Designing a Minibinder Against a Recombinase Domain-Containing Protein

The surface covered by the binder is mostly helical, a spread of aliphatic, aromatic and proline side chains with some polar and charged residues among them. It belongs to a recombinase domain-containing protein from an Acidobacteriota bacterium, and the sequence here may be just one domain of that protein. All structures and binding outcomes below are computed, and none has been measured.

Target sequence: MAKMERVREEVSAPPAPDYWKRKTDAGWRLAAVEWIREASAETGSSETREQIPYGLKIADDCVHLEAHPIERESLLLMLELIVQDRTLSEVAAELNDRGFRNRRGGEWGPAAVFNLLPRMIEVGPHVFSQDEWAARRRRLFRAV

The starting binder, with 63 residues and three helices: QSEEELAKEFQEELASKFRKAIDKAYENDDGGFTKEEKEEAYKKIEKAFSNPELFKFFLKYFQ

The predicted pose of the binder on its target:
């Protein structure tokens, strides 16, 4: 059984343009890529709105939180589809098909929906009316 | 059935739907979730539903 050689090179800067060609010419094959970064968040790139729970925005009085009209609609759709037993991929697809986008302007994925599941519960009383919750109750308790 | 019992049943039914969504995501590999991520999501959901302010909000549906 032939043994495979492996090499791991630490880099301090991007490789030279011919780096990959030199490796392949020498018979090497890329087996893995490892990325590292500092664990602390980059403060200069963060938006203040990323600290506000999804579904909420700062009210005009600059003290209270209130429902974010667009994000509220996204949460309502997510909640409705979850109650209907749709998968997280189906939820994300429906959001994207209706033109909803995440706070960064990107498309929704199942991981993003998954990460919002506890948030839907935590912010629900602030973003949904009792009538909207009652409608979901009727679907959950619907008689056969 | 008291209003409190109805609110608890509604809260549990909703929690059940959220746990089901987590289970489906893990079982169907819907986004590559690990067992650890599933367990953390259960913990976060349990914590969210344990908030007494949420129960008070649900109780108002039945008053």
């Amino acid at each position: 059984m032939a043994k495979m050689e492996r090499v791991r090179e630490e880099v301090s800067a991007p490789p030279a343009p011919d780096y990959w060609k030199r490796k392949t010419d020498a018979g090497w094959r890329l087996a893995a890529v490892e990325w590292i970064r500092e664990a602390s968040a980059e403060t200069g790139s963060s938006e203040t709105r990323e600290q506000i729970p999804y579904g909420l925005k700062i009210a005009d009085d600059c003290v209270h939180l209130e429902a974010h009209p667009i994000e509220r609609e996204s949460l309502l759709l997510m909640l409705e589809l979850i109650v209907q037993d749709r998968t997280l991929s189906e939820v994300a697809a429906e959001l994207n098909d209706r033109g909803f986008r995440n706070r960064r302007g990107g498309e929704w994925g199942p991981a993003a929906v998954f990460n919002l599941l506890p948030r839907m519960i935590e912010v629900g009383p602030h973003v949904f009316s009792q009538d909207e919750w009652a409608a979901r109750r009727r679907r959950l308790f619907r008689a056969v | 059935q008291s209003e409190e019992e109805l609110a608890k049943e509604f809260q549990e039914e909703l929690a059940s739907k959220f746990r089901k969504a987590i289970d489906k995501a893990y079982e169907n590999d819907d986004g590559g979730f690990t067992k650890e991520e599933k367990e953390e999501a259960y913990k976060k959901i349990e914590k969210a539903f344990s908030n007494p302010e949420l129960f008070k909000f649900f109780l108002k549906y039945f008053q």

Each design alters the parent sequence, meaning the best binder so far, and its changes are kept only if it improves on that parent. Changed residues always belong to the binder, and the residues they touch belong to the target.

The first design changes phenylalanine 10 to leucine. Phe10, in the first helix, rests against the target's Trp133, Arg137, Leu140 and Phe141. Predicted affinity goes sharply down, and no reliable bound structure emerges. Leucine is also hydrophobic, so the likely difference is the size and flat face of the ring.

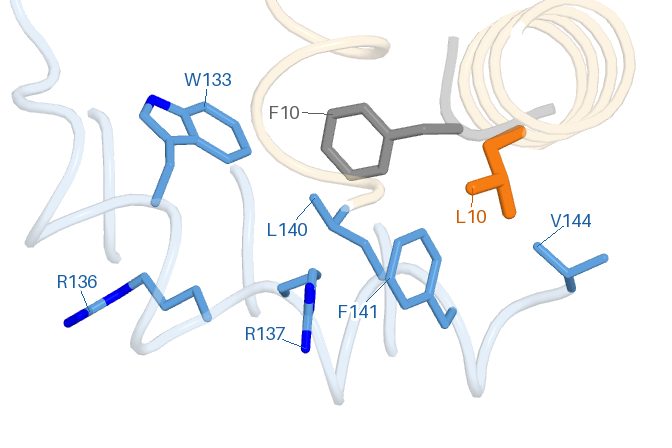
Phenylalanine 10 to leucine beside Trp133, Arg137, Leu140 and Phe141, with the old side chain gray, the new one orange and target residues blue. Dashes in these pictures mark polar contacts in a single prediction; a bond that most other predictions lack is treated as absent in the text.

One turn along the helix, the next design changes leucine 14 to asparagine. Leu14 touches Trp133 and Leu140. Carrying this change, the binder is predicted to be much weaker than the parent sequence, and its placement becomes uncertain. Asparagine is similar in size but polar, and burying its amide without hydrogen-bond partners would probably be costly.

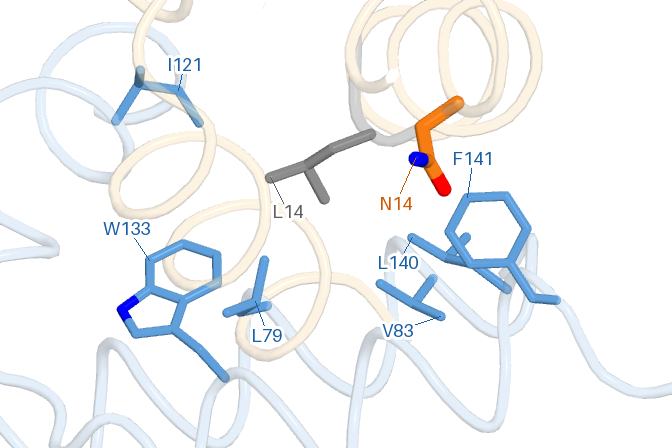
Leucine 14 to asparagine, overlaid on the parent's pose, near the target's Val83, Trp133 and Leu140.

The third design combines glutamate 13 to tyrosine, leucine 54 to glutamate and phenylalanine 58 to tyrosine. Glu13 lies against Leu140 and Phe141, while in the third helix Leu54 meets Pro125 and Phe58 meets Trp133. If tested, this design is expected to come out behind the parent sequence. Tyr13 keeps the same partners, but Glu54 leaves Pro125 and sits near the target's Glu122, and Tyr58 trades Trp133 for the target's Leu56 and His126. Repulsion between the glutamates is a plausible cost, though it cannot be separated from the other effects.

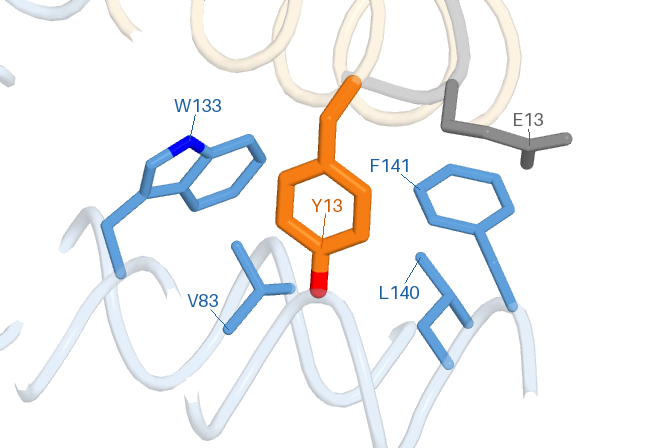
Glutamate 13 to tyrosine, with the target's Leu140 and Phe141.

In the second helix, we change isoleucine 45 to tyrosine. Ile45 sits against Leu117 and Pro118. Modelled affinity falls steeply, and the complex is no longer predicted with confidence. A long, rigid ring may not fit where a compact aliphatic side chain does.

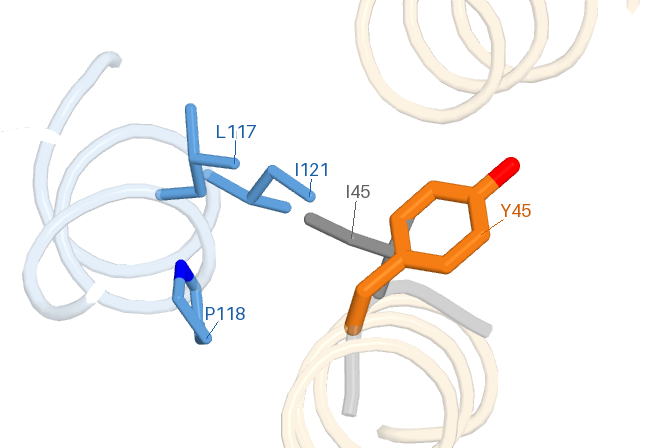
Isoleucine 45 to tyrosine, with the target's Leu117, Pro118 and Ile121.

Next comes aspartate 30 to glutamate, in the loop after the first helix. Asp30 hydrogen-bonds to the backbone of Leu88 and Ser89 and to the Ser89 side chain. With this change, the binder is predicted to be stronger than the parent sequence. Glu30 preserves those hydrogen bonds and now leans on Pro110 instead of Ser89. The extra methylene may let the carboxylate reach its partners more comfortably. Glu30 is carried forward.

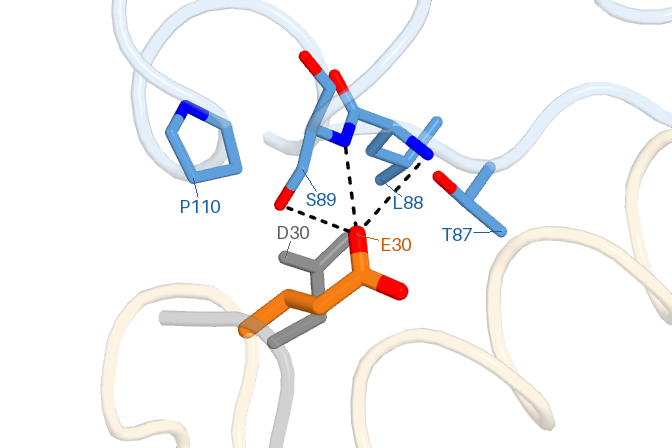
Aspartate 30 to glutamate, with the target's Leu88, Ser89 and Pro110.

The sixth design changes phenylalanine 57 to alanine in the third helix, where the ring contacts Pro125 and Trp133. In a test, we would expect it to finish far behind the parent sequence. Ala57 retains Pro125 but loses Trp133, and the binder shifts, bringing Leu54 against Glu122 and taking Glu30 off Pro110. In this parent, the ring seems to help hold the binder in position.

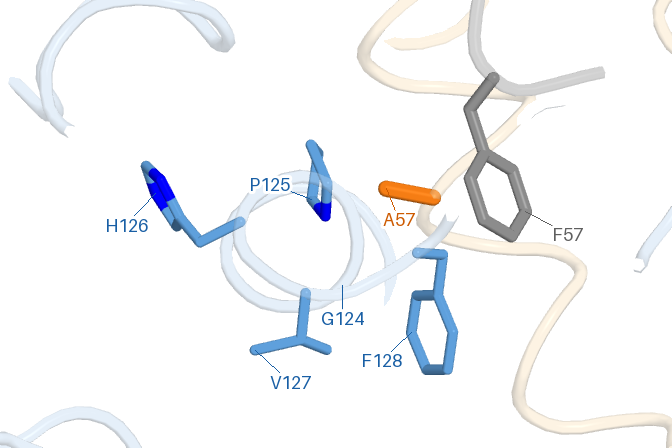
Phenylalanine 57 to alanine, with the parent overlaid on the new pose, near the target's Pro125, His126 and Phe128.

Now take glutamate 9 to isoleucine, leucine 54 to tyrosine and phenylalanine 57 to isoleucine together. In the parent, Glu9 of the first helix touches Phe141, Leu54 touches Ile121 and Pro125, and Phe57 spans Pro125 and Trp133. Computed affinity is far lower. Ile9 makes no lasting contact, Tyr54 moves to Glu122, and Ile57 misses Trp133, while the binder's Phe10 loses Arg137. Poorer hydrophobic packing is a reasonable explanation, but no single change can be blamed.

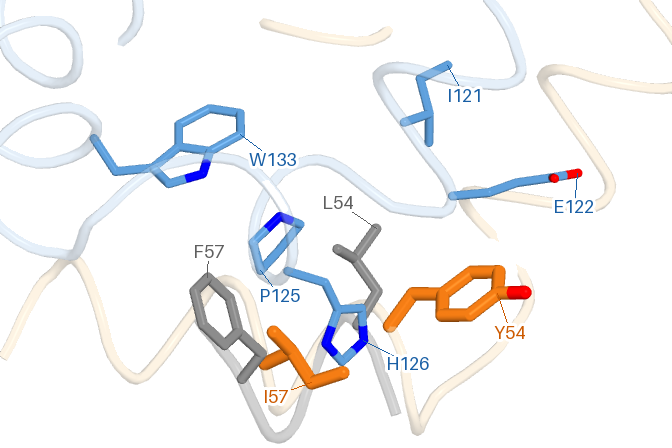
Leucine 54 to tyrosine and phenylalanine 57 to isoleucine, with the target's Ile121, Glu122, Pro125 and Trp133.

The eighth design changes lysine 24 to leucine, phenylalanine 33 to methionine and phenylalanine 58 to tyrosine. Lys24, in the first helix, hydrogen-bonds to the backbone of Asp85. Phe33, in the loop, covers Ala111 and Phe114, and Phe58 meets Trp133. Carrying all three, the binder is predicted to be far weaker than the parent sequence. Leu24, whose side chain cannot donate a hydrogen bond, loses steady contact with the target. Met33 keeps only Phe114, and Tyr58 stays on Trp133. The lost bond and the reduced loop packing may both contribute.

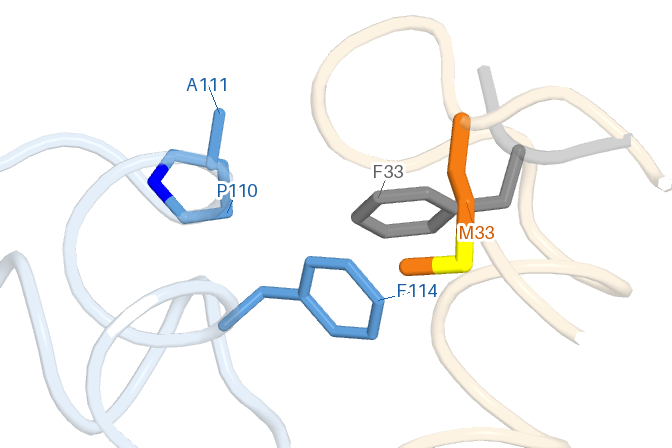
Phenylalanine 33 to methionine, with the target's Pro110, Ala111 and Phe114.

Another combination is phenylalanine 10 to leucine, isoleucine 22 to valine and phenylalanine 57 to glutamate. Both phenylalanines have Trp133 among their partners, and Ile22, in the first helix, touches Phe114 and Leu117. If tested, this design is expected to trail the parent sequence by a wide margin. Leu10 holds only Arg137, Val22 only Phe114 and Glu57 only Pro125. New hydrogen bonds join the binder's Lys60 to Gln130 and its Tyr61 to Pro125, but they apparently cannot repay the lost nonpolar contact.

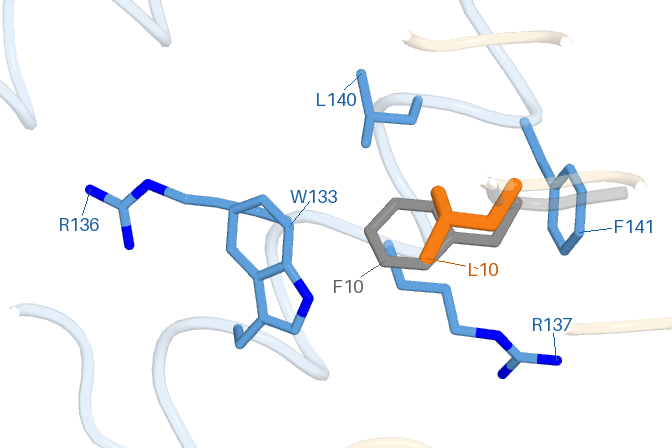
Phenylalanine 10 to leucine, with the target's Trp133, Arg136, Arg137, Leu140 and Phe141.

The tenth design changes glutamate 9 to arginine, leucine 14 to valine and glutamate 30 to lysine. Glu9 touches Phe141, Leu14 touches Trp133 and Leu140, and Glu30 hydrogen-bonds to Leu88 and Ser89. Predicted affinity drops a long way, leaving no dependable structure to inspect. A lysine side chain cannot accept hydrogen bonds as a carboxylate does, and valine is shorter than leucine and less suited to a helix, but which change matters most is unknown.

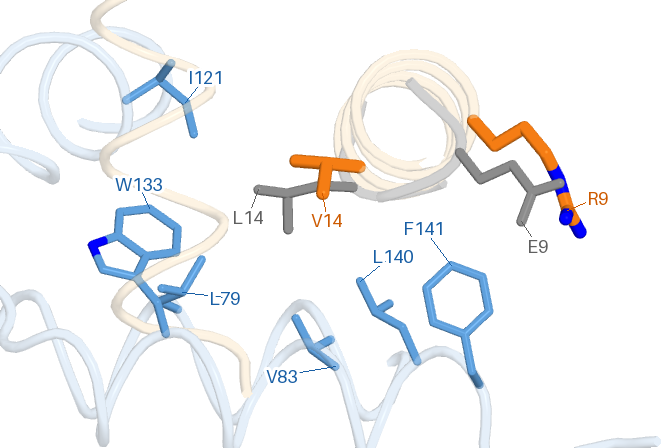
Leucine 14 to valine and glutamate 9 to arginine, overlaid on the parent's pose, near the target's Trp133, Leu140 and Phe141.

Consider next leucine 54 to phenylalanine alone, at the contact with Ile121 and Pro125. With this change, the binder is modelled as weaker than the parent sequence. Phe54 keeps both partners and adds Trp133, so the contacts do not explain the result. Touching more of the target does not guarantee a better fit.

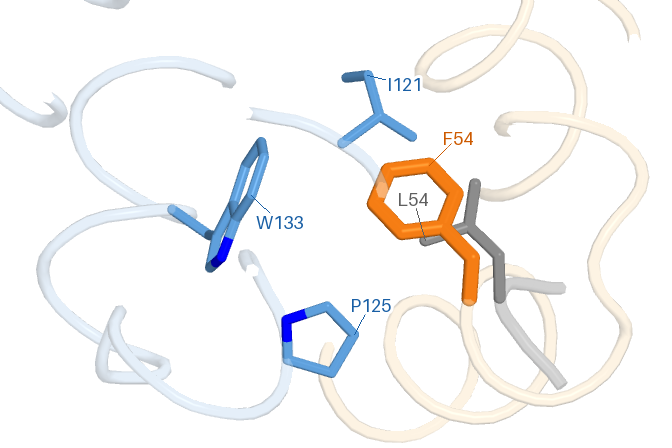
Leucine 54 to phenylalanine, with the target's Ile121, Pro125 and Trp133.

The twelfth design changes isoleucine 45 to leucine, phenylalanine 57 to tyrosine and tyrosine 61 to isoleucine. Ile45 contacts Leu117 and Pro118, Phe57 contacts Pro125 and Trp133, and Tyr61, a turn further along, contacts Gln130 and Trp133. Put to a test, it is expected to come out ahead of the parent sequence. Tyr57 keeps the ring's packing and adds hydrogen bonds to Trp133 and the backbone of Phe128. Ile61 keeps the same partners, Leu45 only grazes the target, and the binder's Phe10 gains Arg136. The new bonds may help, but so may a better fit at positions 45 or 61. All three changes pass into the parent sequence.

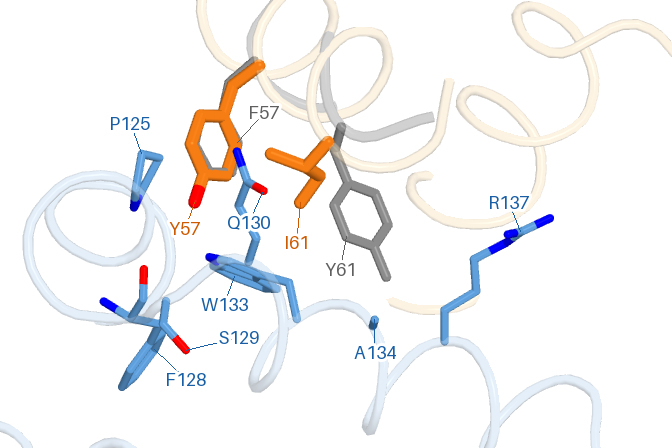
Phenylalanine 57 to tyrosine and tyrosine 61 to isoleucine, with the target's Pro125, Phe128, Gln130 and Trp133.

We then change tyrosine 57 to alanine, replacing the residue that lies on Pro125 and Trp133 and makes those hydrogen bonds. Predicted affinity goes up, and Ala57 is kept. Alanine itself hardly reaches Trp133, but its neighbours engage: Glu53 meets Pro125, Leu54 reaches Trp133, and the backbone of Lys60 hydrogen-bonds to Gln130, which Ile61 releases. Recall that alanine here is very costly alongside Ile45 and Tyr61. With Leu45 and Ile61, the third helix can perhaps settle in a way that needs no ring. The value of a residue depends on the sequence around it.

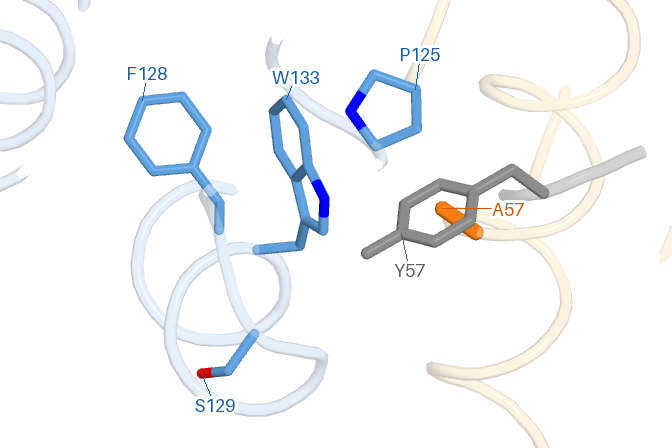
Tyrosine 57 to alanine, with the target's Pro125, Phe128 and Trp133.

The fourteenth design changes lysine 44 to tryptophan. Lys44, in the second helix, lies against Pro118. Carrying tryptophan, the binder is predicted to be much weaker than the parent sequence and cannot be placed reliably. The bulky indole may crowd a spot that a slender, flexible lysine tolerates.

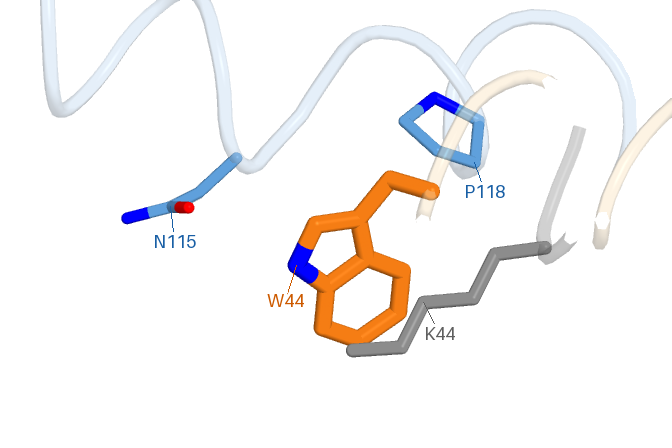
Lysine 44 to tryptophan, with the target's Asn115 and Pro118.

Next are phenylalanine 18 to glycine, lysine 60 to glutamate and phenylalanine 62 to tyrosine. Phe18 reaches from the first helix into a cluster of Leu79, Ile82, Leu117, Met120 and Ile121. In the third helix, Lys60 engages Gln130 and Phe62 touches Arg137. If tested, this design is expected to fall far short of the parent sequence. No trustworthy complex is obtained. Glycine would leave the hydrophobic cluster unfilled and could loosen the helix, making it the natural suspect, though it is not tried alone.

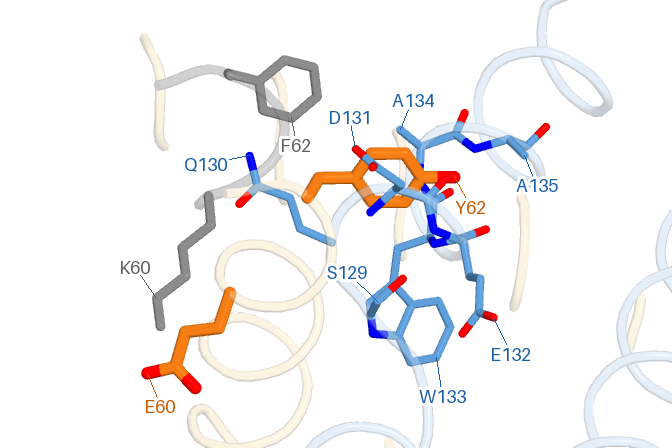
Phenylalanine 62 to tyrosine and lysine 60 to glutamate, overlaid on the parent's pose, near the target's Gln130, Trp133 and Ala134.

The sixteenth design changes glutamate 9 to lysine, alanine 48 to leucine and leucine 54 to phenylalanine. Glu9 touches Phe141, Ala48 of the second helix sits against Ile121 and Glu122, and Leu54 meets Ile121, Pro125 and Trp133. Computed affinity is sharply down, with no convincing bound arrangement. Enlarging two side chains beside Ile121 may overfill the space, and the charge reversal could also contribute.

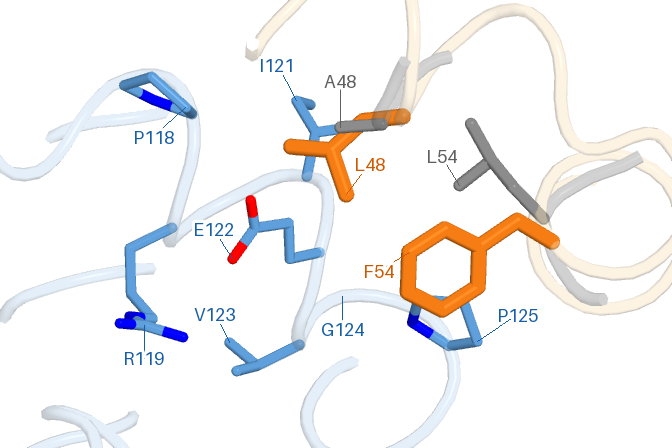
Leucine 54 to phenylalanine and alanine 48 to leucine, overlaid on the parent's pose, near the target's Ile121, Glu122 and Pro125.

Phenylalanine 33 to methionine now appears by itself, at the loop's contact with Ala111 and Phe114. With this change, the binder is predicted to be far weaker than the parent sequence, and its position is unresolved. A flexible thioether is probably a poor substitute for a rigid ring against Phe114. This suggests that the same change also hurts the eighth design.

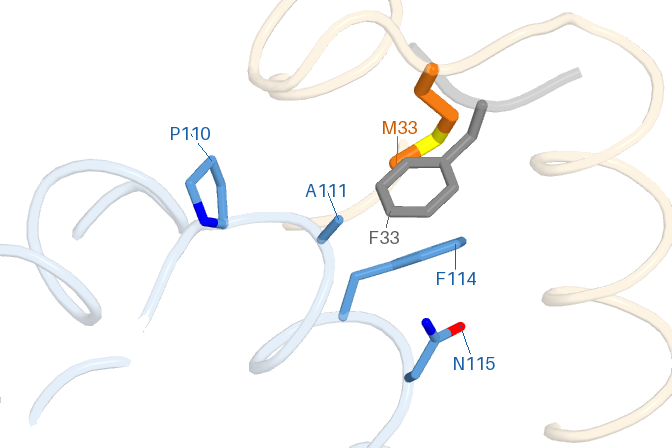
Phenylalanine 33 to methionine, with the target's Ala111, Phe114 and Asn115.

The eighteenth design changes lysine 44 to leucine, at the contact with Pro118. In a test, we would expect it to land far behind the parent sequence. The prediction gives no secure placement. Since leucine and tryptophan both fare badly, size alone is an unlikely cause. Lysine's charge or its unbranched chain may matter, but the contact with Pro118 does not settle which.

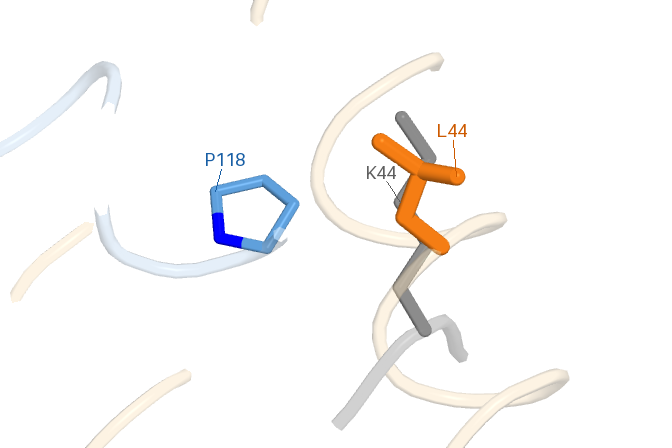
Lysine 44 to leucine, with the target's Pro118.

The best design overall is the thirteenth, which is predicted to bind far better than the starting binder and has a confidently modelled interface. Its net changes are aspartate 30 to glutamate, isoleucine 45 to leucine, phenylalanine 57 to alanine and tyrosine 61 to isoleucine.

Its sequence: QSEEELAKEFQEELASKFRKAIDKAYENDEGGFTKEEKEEAYKKLEKAFSNPELFKAFLKIFQ

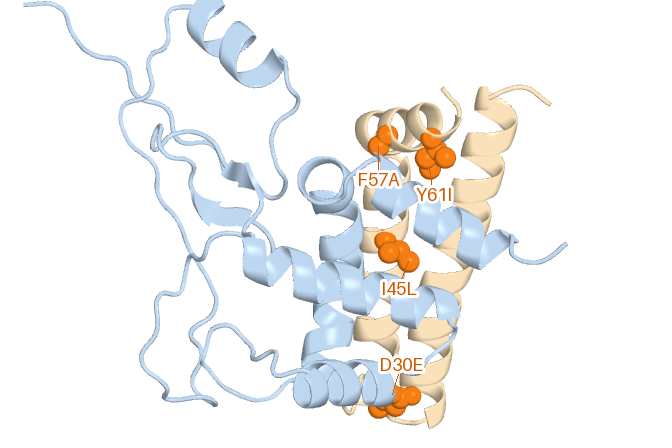
The whole final complex, with the target pale blue, the binder pale orange and the side chains that differ from the start as orange spheres.

Against this target, the predictions favor a hydrophobic face on the first helix: an aromatic ring at position 10 against Trp133 and Leu140, and leucine at 14. The best design also retains Phe18 in its hydrophobic cluster, Ile22 on Phe114, and Lys17, Lys20 and Lys24 around the target's Asp85, although none of these is varied alone. In the loop, the predictions favor glutamate at 30 to hydrogen-bond with Leu88 and Ser89, and phenylalanine at 33 against Phe114.

Along the second and third helices, they favor lysine at 44 and modest aliphatic side chains at 45, 48 and 54, with alanine at 57 helping only once Leu45 and Ile61 are in place. Phe58 and Ile61 cover the target's Trp133. They disfavor trading the rings at 10 or 33 for nonaromatic side chains, putting a polar residue at 14 or an acid near the target's Glu122, making position 44 hydrophobic, and pressing larger side chains against the target between Pro118 and Pro125.